Editing an antibody against an antibiotic biosynthesis monooxygenase

The target, an antibiotic biosynthesis monooxygenase from Actinomycetes (possibly a single domain): MIVRMWEATIAPGRYDEAVEWVRRDLVKRALFTAGCMAAEILVHEGSPASVVLLTRWDVAPVFAEGPPDGMFVRARAQHLQTLRPDIA

The starting antibody Fv: VH: QVQLVQSGAEVKKPGSSVKVSCKASGGSFSNSLVSWVRQAPGQGLEWMGGIVPNFDIANYAQKFQGRVTITADESTSTAYMELSSLRSEDTAVYYCARSLLFGPANLEIWGQGTMVTVSS VL: DIQMTQSPSTLSASVGDRVTITCRASRDVNSALAWYQQKPGKAPKLLIYLASRLQSGVPSRFSGSGSGTEFTLTISSLQPDDFATYYCQQQYSYEGYTFGGGTKVEIK

Co-folded model of the target and the binder:
């Protein structure tokens, strides 16, 4: 299981627009890319505001988020491995 | 057992629209990616688009963008494909096919197909 | 759009033959490739997914291989039930899933 964590700082005054783009366009790209196992959007409505898209994959994804120019101050993606806690 | 049952054959005039239905039974509809694939007589398969009913998110092949609308009704477990501005080249069998939303996007369950004939 | 090129378009073979069909993608599709079998008047049937994984209920004489841009479907010993048309499909690009042009396997 691979988790792709895409995180971005939203440009001032563009929170609603950015969240809608993530909800409609970016999630669509993930859902229609083979191997996507889950999608979850996390937001922080602060100054600066931010958004995270977590997607889970059975095969390492090769897709780019491709945000519109000027919508985000910064963005980055990384692939994480899931680790089960050692309880026993 | 999951089955996809499509609406019956249609004969249409050029310039009109057609709406084909695809009803799922025997399984969860909300965890599906429902695709529409057409096949003109003697030709290959062509993916037109699909919908994820749980999220109400549709995606279309570039060739059909602007002419095709794909919708779903979760209460009836039915997906719909509407193709507008019909031409003779749109004469084809139209299939719906399903994959699990969270998995490989392979089309493992297919409807029986709906023949749409476009003629004057 | 990612173009998928299948070869050959038509193949004549006898029962017992080893049959190999190839599919080339115009861009890297990783392992996001499926193979389908279609008989006249019927809907396609999934054979192989993720390039090499056999769908449940499909005979083991079918196998798939490849990644990136080149893929093959192999039928190790052709049976009478295997005379059909075969399609590859990439499921990698959210911009649209595309099929190959098909390979018709005919009796020699």
């Amino acid at each position: 299981m691979i988790v792709r964590m895409w995180e971005a700082t939203i440009a001032p005054g563009r929170y609603d627009e950015a969240v809608e783009w993530v909800r409609r366009d970016l999630v669509k790209r993930a859902l229609f890319t083979a191997g996507c196992m889950a999608a979850e959007i996390l937001v922080h409505e602060g100054s600066p505001a931010s958004v995270v898209l977590l997607t889970r994959w059975d095969v390492a994804p090769v897709f780019a988020e491709g945000p519109p120019d000027g919508m985000f101050v910064r963005a980055r993606a990384q692939h994480l491995q899931t680790l089960r806690p050692d309880i026993a | 057992q999951v089955q996809l049952v499509q609406s019956g054959a249609e004969v249409k005039k050029p310039g009109s629209s057609v709406k084909v239905s695809c009803k799922a039974s025997g399984g969860s509809f909300s965890n599906s990616l429902v695709s529409w694939v057409r096949q003109a007589p003697g030709q290959g398969l062509e993916w037109m688009g699909g919908i994820v009913p749980n999220f109400d998110i549709a995606n279309y092949a570039q060739k059909f963008q602007g002419r095709v609308t794909i919708t779903a009704d979760e209460s009836t477990s039915t997906a719909y494909m509407e193709l507008s501005s019909l031409r003779s080249e749109d004469t084809a069998v139209y299939y719906c096919a399903r994959s699990l939303l969270f998995g490989p996007a392979n089309l493992e369950i297919w409807g029986q197909g709906t023949m749409v004939t476009v003629s004057s | 759009d990612i173009q998928m090129t299948q070869s050959p378009s038509t193949l004549s073979a006898s029962v017992g033959d080893r049959v190999t069909i190839t599919c080339r993608a115009s861009r890297d599709v990783n392992s996001a490739l499926a193979w389908y079998q279609q008989k006249p008047g019927k809907a396609p049937k999934l054979l192989i997914y993720l390039a090499s994984r056999l769908q449940s209920g499909v005979p083991s004489r079918f196998s798939g291989s490849g990644s990136g841009t080149e893929f093959t479907l192999t039928i190790s010993s052709l049976q009478p039930d295997d005379f059909a048309t075969y399609y590859c499909q990439q499921q990698y690009s959210y911009e649209g899933y595309t099929f190959g042009g098909g390979t018709k396997v005919e009796i020699k």

The site ran from a helix (Arg23, Arg24, Val27, Lys28, Arg29, Leu31, Phe32) through a loop (Thr33, Ala34) into a strand (Gly35 to Ala39), with Val59 and Phe63 in another loop. Antibody residues carry H: or L: for the heavy or light chain, and target residues have no prefix. Numbering is sequential along each chain. Every structure and binding effect here was computed, not measured. Each step edited the running best and was compared with it.

The first step changed H:phenylalanine 55 to leucine and L:glutamine 91 to serine, and predicted affinity was higher. In CDR-H2, the smaller H:Leu55 only grazed Leu31, where the ring had rested. In CDR-L3, position 91 lost its backbone hydrogen bond with Ala34. These thinner contacts did not explain the gain. Both edits entered the running best.

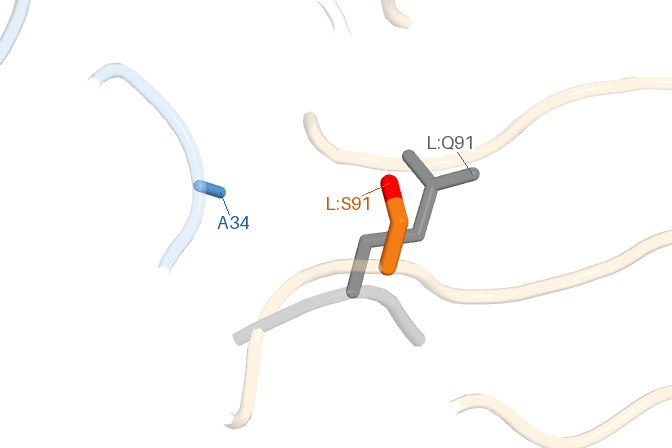
L:Glutamine 91 to serine beside Ala34, with the old side chain gray, the new one orange and the target blue, as in all close-ups. Only one of the repeated predictions is pictured each time, with dashes for its possible hydrogen bonds; only those that persist from model to model count as bonds in the text.

Changing L:tyrosine 92 to phenylalanine and L:tyrosine 97 to isoleucine left the design far behind in the prediction. L:Phe92 settled against Val62, but L:Ile97 lost the tyrosine's contact with Phe32 and its hydrogen bond to that residue's backbone. Isoleucine has neither a ring nor a side-chain donor, making it the likelier culprit.

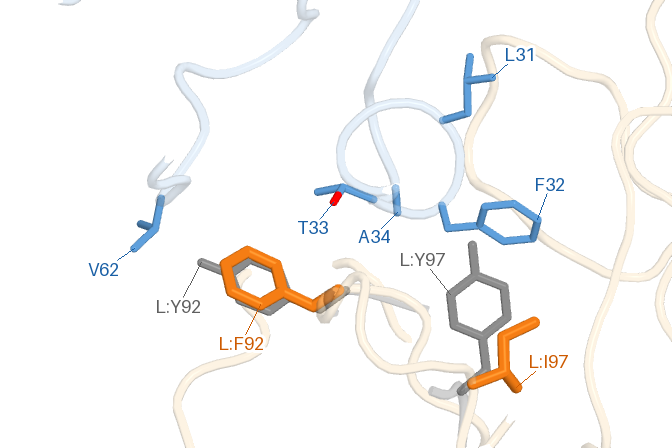
L:Tyrosine 92 to phenylalanine and L:tyrosine 97 to isoleucine, with Leu31 to Ala34 and Val62.

With H:isoleucine 57 to histidine alone, the antibody was much less likely to bind, by the model. The isoleucine had lain against Lys28, whereas histidine met Arg24. Despite new contacts elsewhere, a polar ring seemed a poor substitute for an aliphatic side chain along this helix.

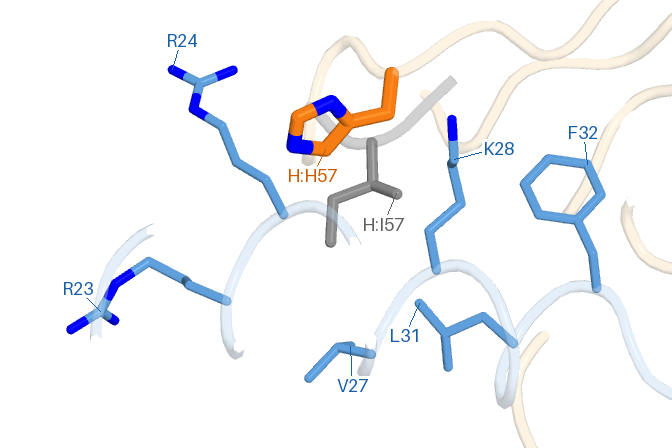
H:Isoleucine 57 to histidine, with Arg23, Arg24, Val27, Lys28, Leu31 and Phe32.

Next came H:phenylalanine 102 to tyrosine with L:serine 91 to phenylalanine, a pair far inferior by the score. From CDR-H3, H:Phe102 had bridged helix and strand, touching Leu31, Cys36, Met37 and Ala38. Tyrosine kept only Met37, perhaps because its hydroxyl fitted that largely nonpolar patch poorly. L:Phe91 restored the backbone bond with Ala34 without rescuing the design.

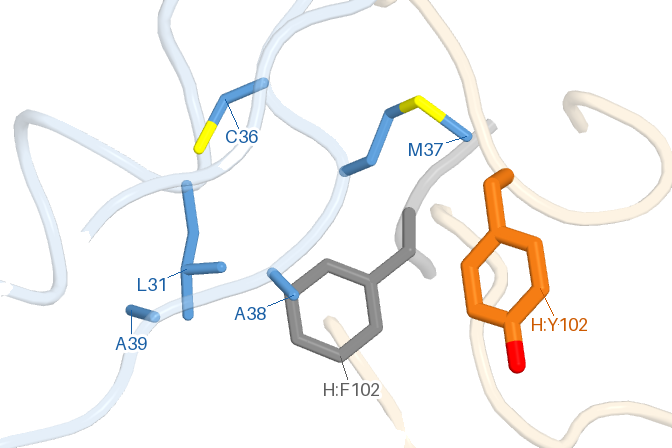
H:Phenylalanine 102 to tyrosine, with Leu31 and Cys36 to Ala39.

The edit L:tyrosine 94 to asparagine lowered predicted affinity. This CDR-L3 ring had covered Arg29 and Phe32, while the short amide reached only Arg29. Losing the aromatic contact probably cost more than a new hydrogen bond from L:Tyr92 to the Val62 backbone returned.

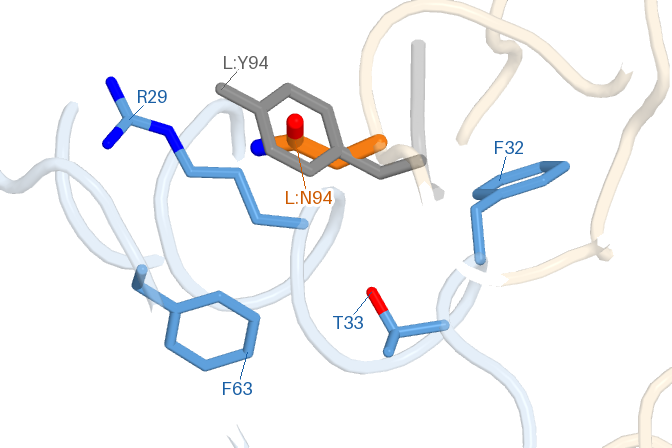
L:Tyrosine 94 to asparagine, with Arg29, Phe32, Thr33 and Phe63.

A step combining H:phenylalanine 102 to serine and L:tyrosine 92 to methionine came out far behind in the prediction. L:Met92 leaned on Val62, but the tiny serine merely brushed Met37, apparently leaving the patch between helix and strand uncovered.

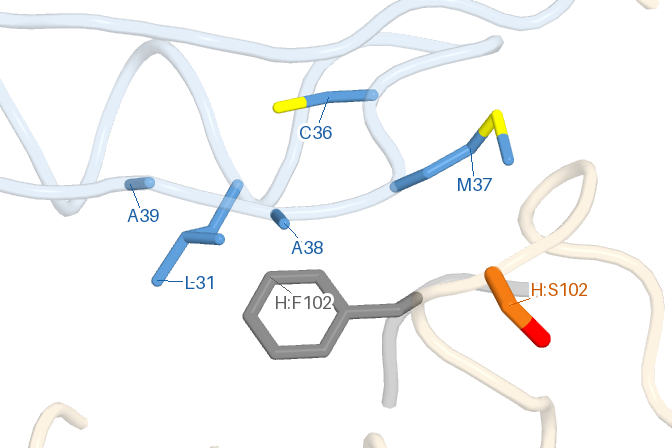
H:Phenylalanine 102 to serine, with Leu31 and Cys36 to Ala39.

After H:leucine 101 to tyrosine and L:asparagine 30 to phenylalanine, predicted affinity was much lower. H:Leu101 had touched Leu31, but tyrosine found no lasting partner, and its neighbor H:Phe102 lost Cys36. In CDR-L1, L:Phe30 reached Val62, and L:Arg53 gained a salt bridge with Asp58. These peripheral gains seemingly could not offset the central losses.

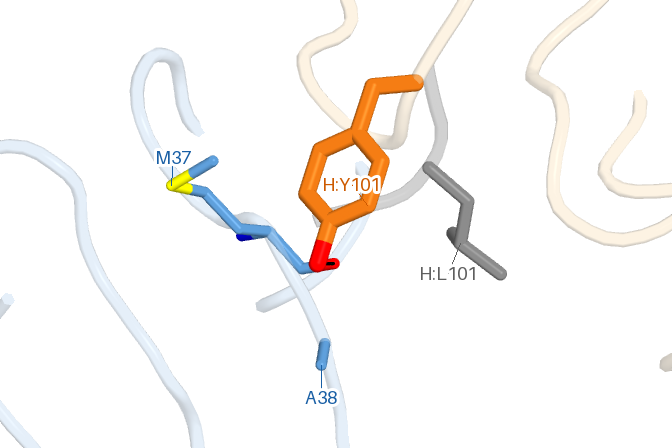
H:Leucine 101 to tyrosine, with Met37 and Ala38, the old binder laid onto the new pose.

Pairing H:isoleucine 51 to valine with H:phenylalanine 102 to leucine made binding far less likely, by the model. Position 51 skimmed Phe32 either way, while H:Leu102 retained only Met37. Hydrophobicity alone appeared insufficient without the flat ring's reach.

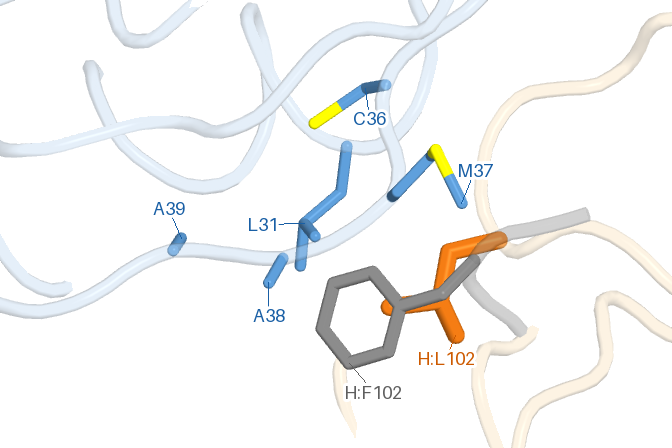
H:Phenylalanine 102 to leucine, with Leu31 and Cys36 to Ala39.

The variant with H:asparagine 59 to tyrosine and L:tyrosine 97 to leucine was far inferior by the score. Both original residues had touched Phe32, and H:Asn59 also met Lys28. The variant could not be placed reliably on the target, so its contacts offered no explanation.

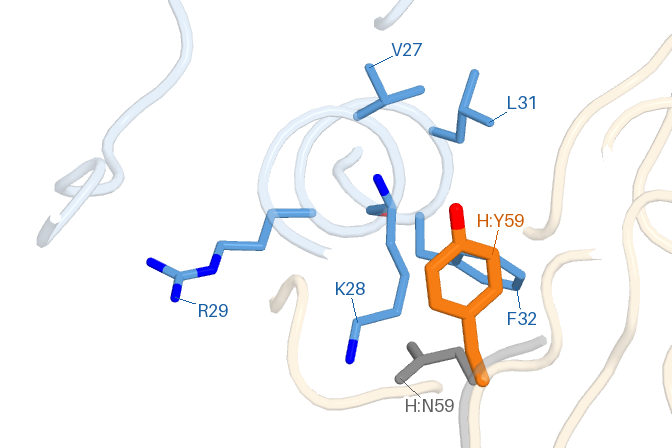
H:Asparagine 59 to tyrosine, with Val27 to Arg29, Leu31 and Phe32, the variant laid onto the earlier design's pose.

On its own, H:glycine 103 to asparagine came out behind in the prediction. The glycine had lightly touched Cys36, and asparagine held no lasting contact, though H:Pro104 now met Ala34. Glycine's small size and flexibility may have let CDR-H3 approach the strand.

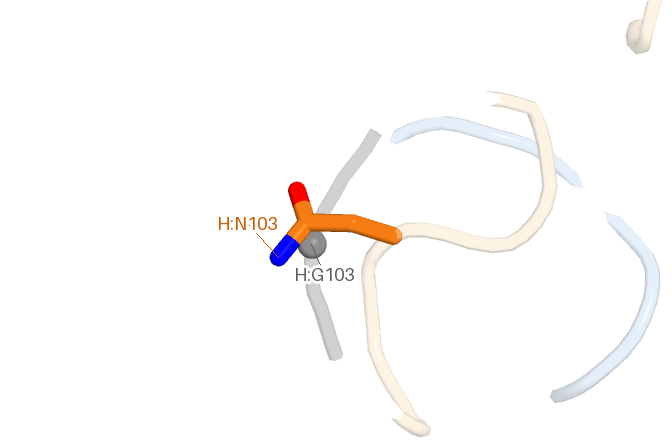
H:Glycine 103 to asparagine, with no target residue near enough to draw.

Changing L:tyrosine 97 to tryptophan made the antibody more likely to bind, by the model. Like tyrosine, tryptophan lay against Phe32 and hydrogen-bonded to its backbone, as the indole NH allows. Elsewhere, H:Ile57 gained Leu31, H:Phe102 gained Ala39, and the H:Leu55 backbone bonded to Arg23. The larger ring may have seated the whole interface better. This became the running best.

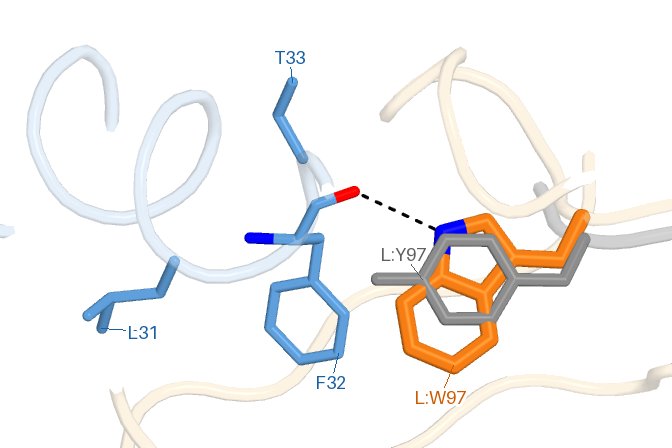
L:Tyrosine 97 to tryptophan, with Leu31, Phe32 and Thr33.

The next step combined H:valine 52 to asparagine, H:phenylalanine 102 to glutamine, H:glycine 103 to asparagine and L:alanine 32 to valine. Predicted affinity fell steeply. H:Asn52 gave up valine's close contact with Leu31 and Phe32, H:Gln102 kept only Met37, and H:Asn103 lost the backbone bond glycine had by now formed with Gly35. Position L:32 still just grazed Ala34. Polar amides probably suited this surface poorly, though no single edit could be blamed.

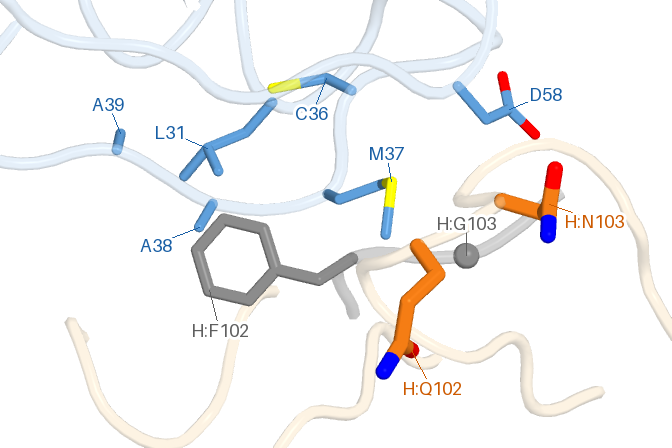
H:Phenylalanine 102 to glutamine and H:glycine 103 to asparagine, with Leu31, Cys36 to Ala39 and Asp58.

Together, H:leucine 33 to isoleucine and H:phenylalanine 102 to aspartate proved far inferior by the score. In CDR-H1, isoleucine preserved the Phe32 contact. H:Asp102 held only Met37, and H:Gly103 lost its bond with Gly35. A charge on this nonpolar patch was the more plausible cause.

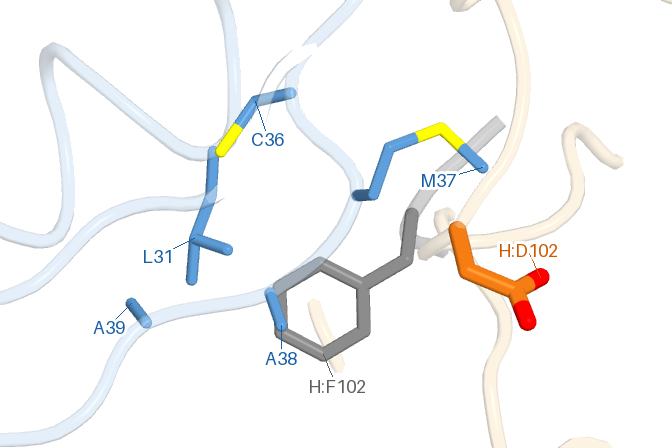
H:Phenylalanine 102 to aspartate, with Leu31 and Cys36 to Ala39.

With H:leucine 55 to isoleucine, H:isoleucine 57 to tryptophan, L:asparagine 30 to methionine and L:tyrosine 94 to alanine, the design finished far behind in the prediction. H:Trp57 spread over Arg23, Arg24, Val27 and Lys28, and L:Met30 met Val59. However, positions H:52 and H:57 lost Leu31, H:Ile55 lost the Arg23 bond, and L:Ala94 lost Phe32 and Phe63. Extra contact at the edges apparently could not replace these hydrophobic partners.

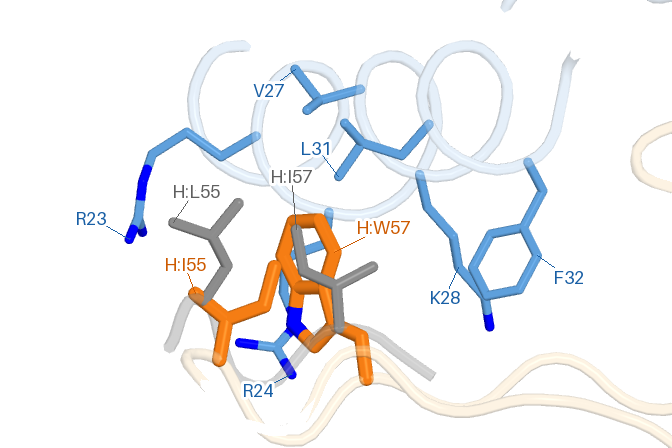
H:Isoleucine 57 to tryptophan and H:leucine 55 to isoleucine, with Arg23, Arg24, Val27, Lys28, Leu31 and Phe32.

The single edit H:asparagine 59 to phenylalanine gave much lower predicted affinity. The ring touched Lys28 and Phe32, just as asparagine had, but H:Ile57 lost Leu31 and L:Tyr94 lost Phe32. Added bulk here seemed to push neighbors off their partners.

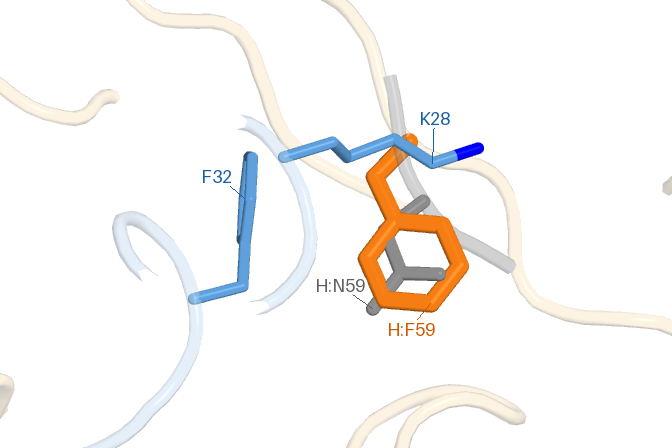
H:Asparagine 59 to phenylalanine, with Lys28 and Phe32.

Combining H:valine 52 to serine, H:alanine 58 to aspartate, H:asparagine 59 to glutamate and L:tryptophan 97 to leucine made binding far less likely, by the model. The edits replaced three residues that had touched Phe32 and put acids near the former Lys28 contact. No trustworthy complex emerged, so the cause stayed uncertain.

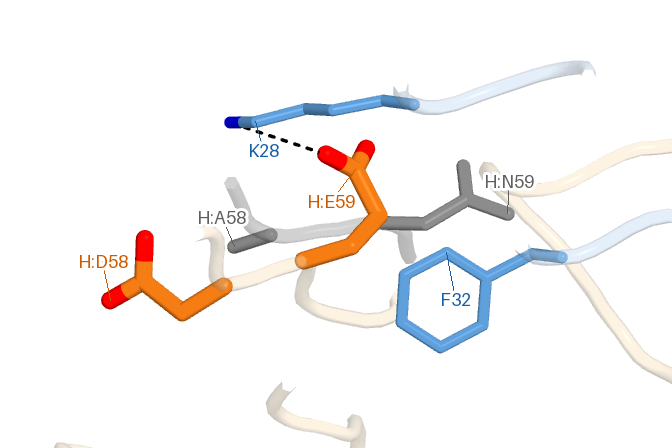
H:Asparagine 59 to glutamate and H:alanine 58 to aspartate, with Lys28 and Phe32.

Another step made H:alanine 105 to leucine, L:serine 31 to lysine, L:tyrosine 92 to histidine and L:tyrosine 94 to tryptophan, and it came out ahead in the prediction. H:Leu105 extended alanine's Ala34 contact to Phe32 and Thr33. L:Trp94 kept Arg29, Phe32 and Phe63 and added Lys28. L:Lys31, like serine, had no stable partner, and L:His92 only brushed Thr33 and Ala34. Fuller enclosure of Phe32 may have helped, although no edit was isolated. All four were kept.

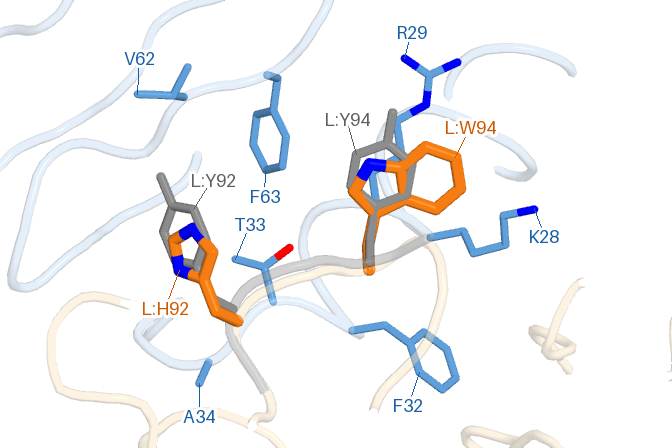
L:Tyrosine 94 to tryptophan and L:tyrosine 92 to histidine, with Lys28, Arg29, Phe32 to Ala34, Val62 and Phe63.

That design was the overall best, far superior to the start by the score, with a confidently modelled interface. It carried H:Leu55, H:Leu105, L:Lys31, L:Ser91, L:His92, L:Trp94 and L:Trp97.

Its sequence: VH: QVQLVQSGAEVKKPGSSVKVSCKASGGSFSNSLVSWVRQAPGQGLEWMGGIVPNLDIANYAQKFQGRVTITADESTSTAYMELSSLRSEDTAVYYCARSLLFGPLNLEIWGQGTMVTVSS VL: DIQMTQSPSTLSASVGDRVTITCRASRDVNKALAWYQQKPGKAPKLLIYLASRLQSGVPSRFSGSGSGTEFTLTISSLQPDDFATYYCQQSHSWEGWTFGGGTKVEIK

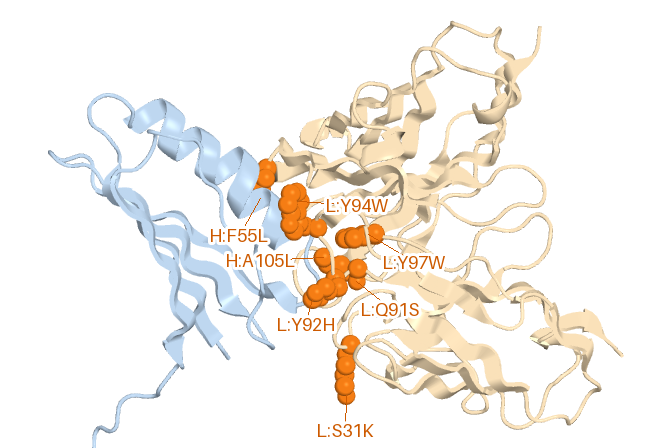
The final complex, with the target pale blue, the binder pale orange and side chains that differ from the start as orange spheres.

For this target, the predictions favored enclosing Phe32 and Leu31 in hydrophobic side chains. Around Phe32 lay H:Leu33, framework H:Trp47, H:Val52 and H:Leu105, along with a broad aromatic at L:94 and a ring able to donate a hydrogen bond at L:97, where tryptophan did best. Leu31 was covered by the aliphatic H:Val52, H:Ile57 and H:Leu101.

Toward the strand, they favored phenylalanine at H:102. Every replacement, though always accompanied by other edits, shrank its contacts to Met37. Glycine at H:103 ended with backbone bonds to Gly35 and Cys36, complementing those from L:Ser91 to Ala34 and H:Asp56 to Arg24. A compact asparagine suited H:59.

The predictions disfavored rings at H:57 and H:59, small residues at L:94, aliphatic ones at L:97, and trading contact with Leu31 or Phe32 for peripheral contact with Asp58 or Val62.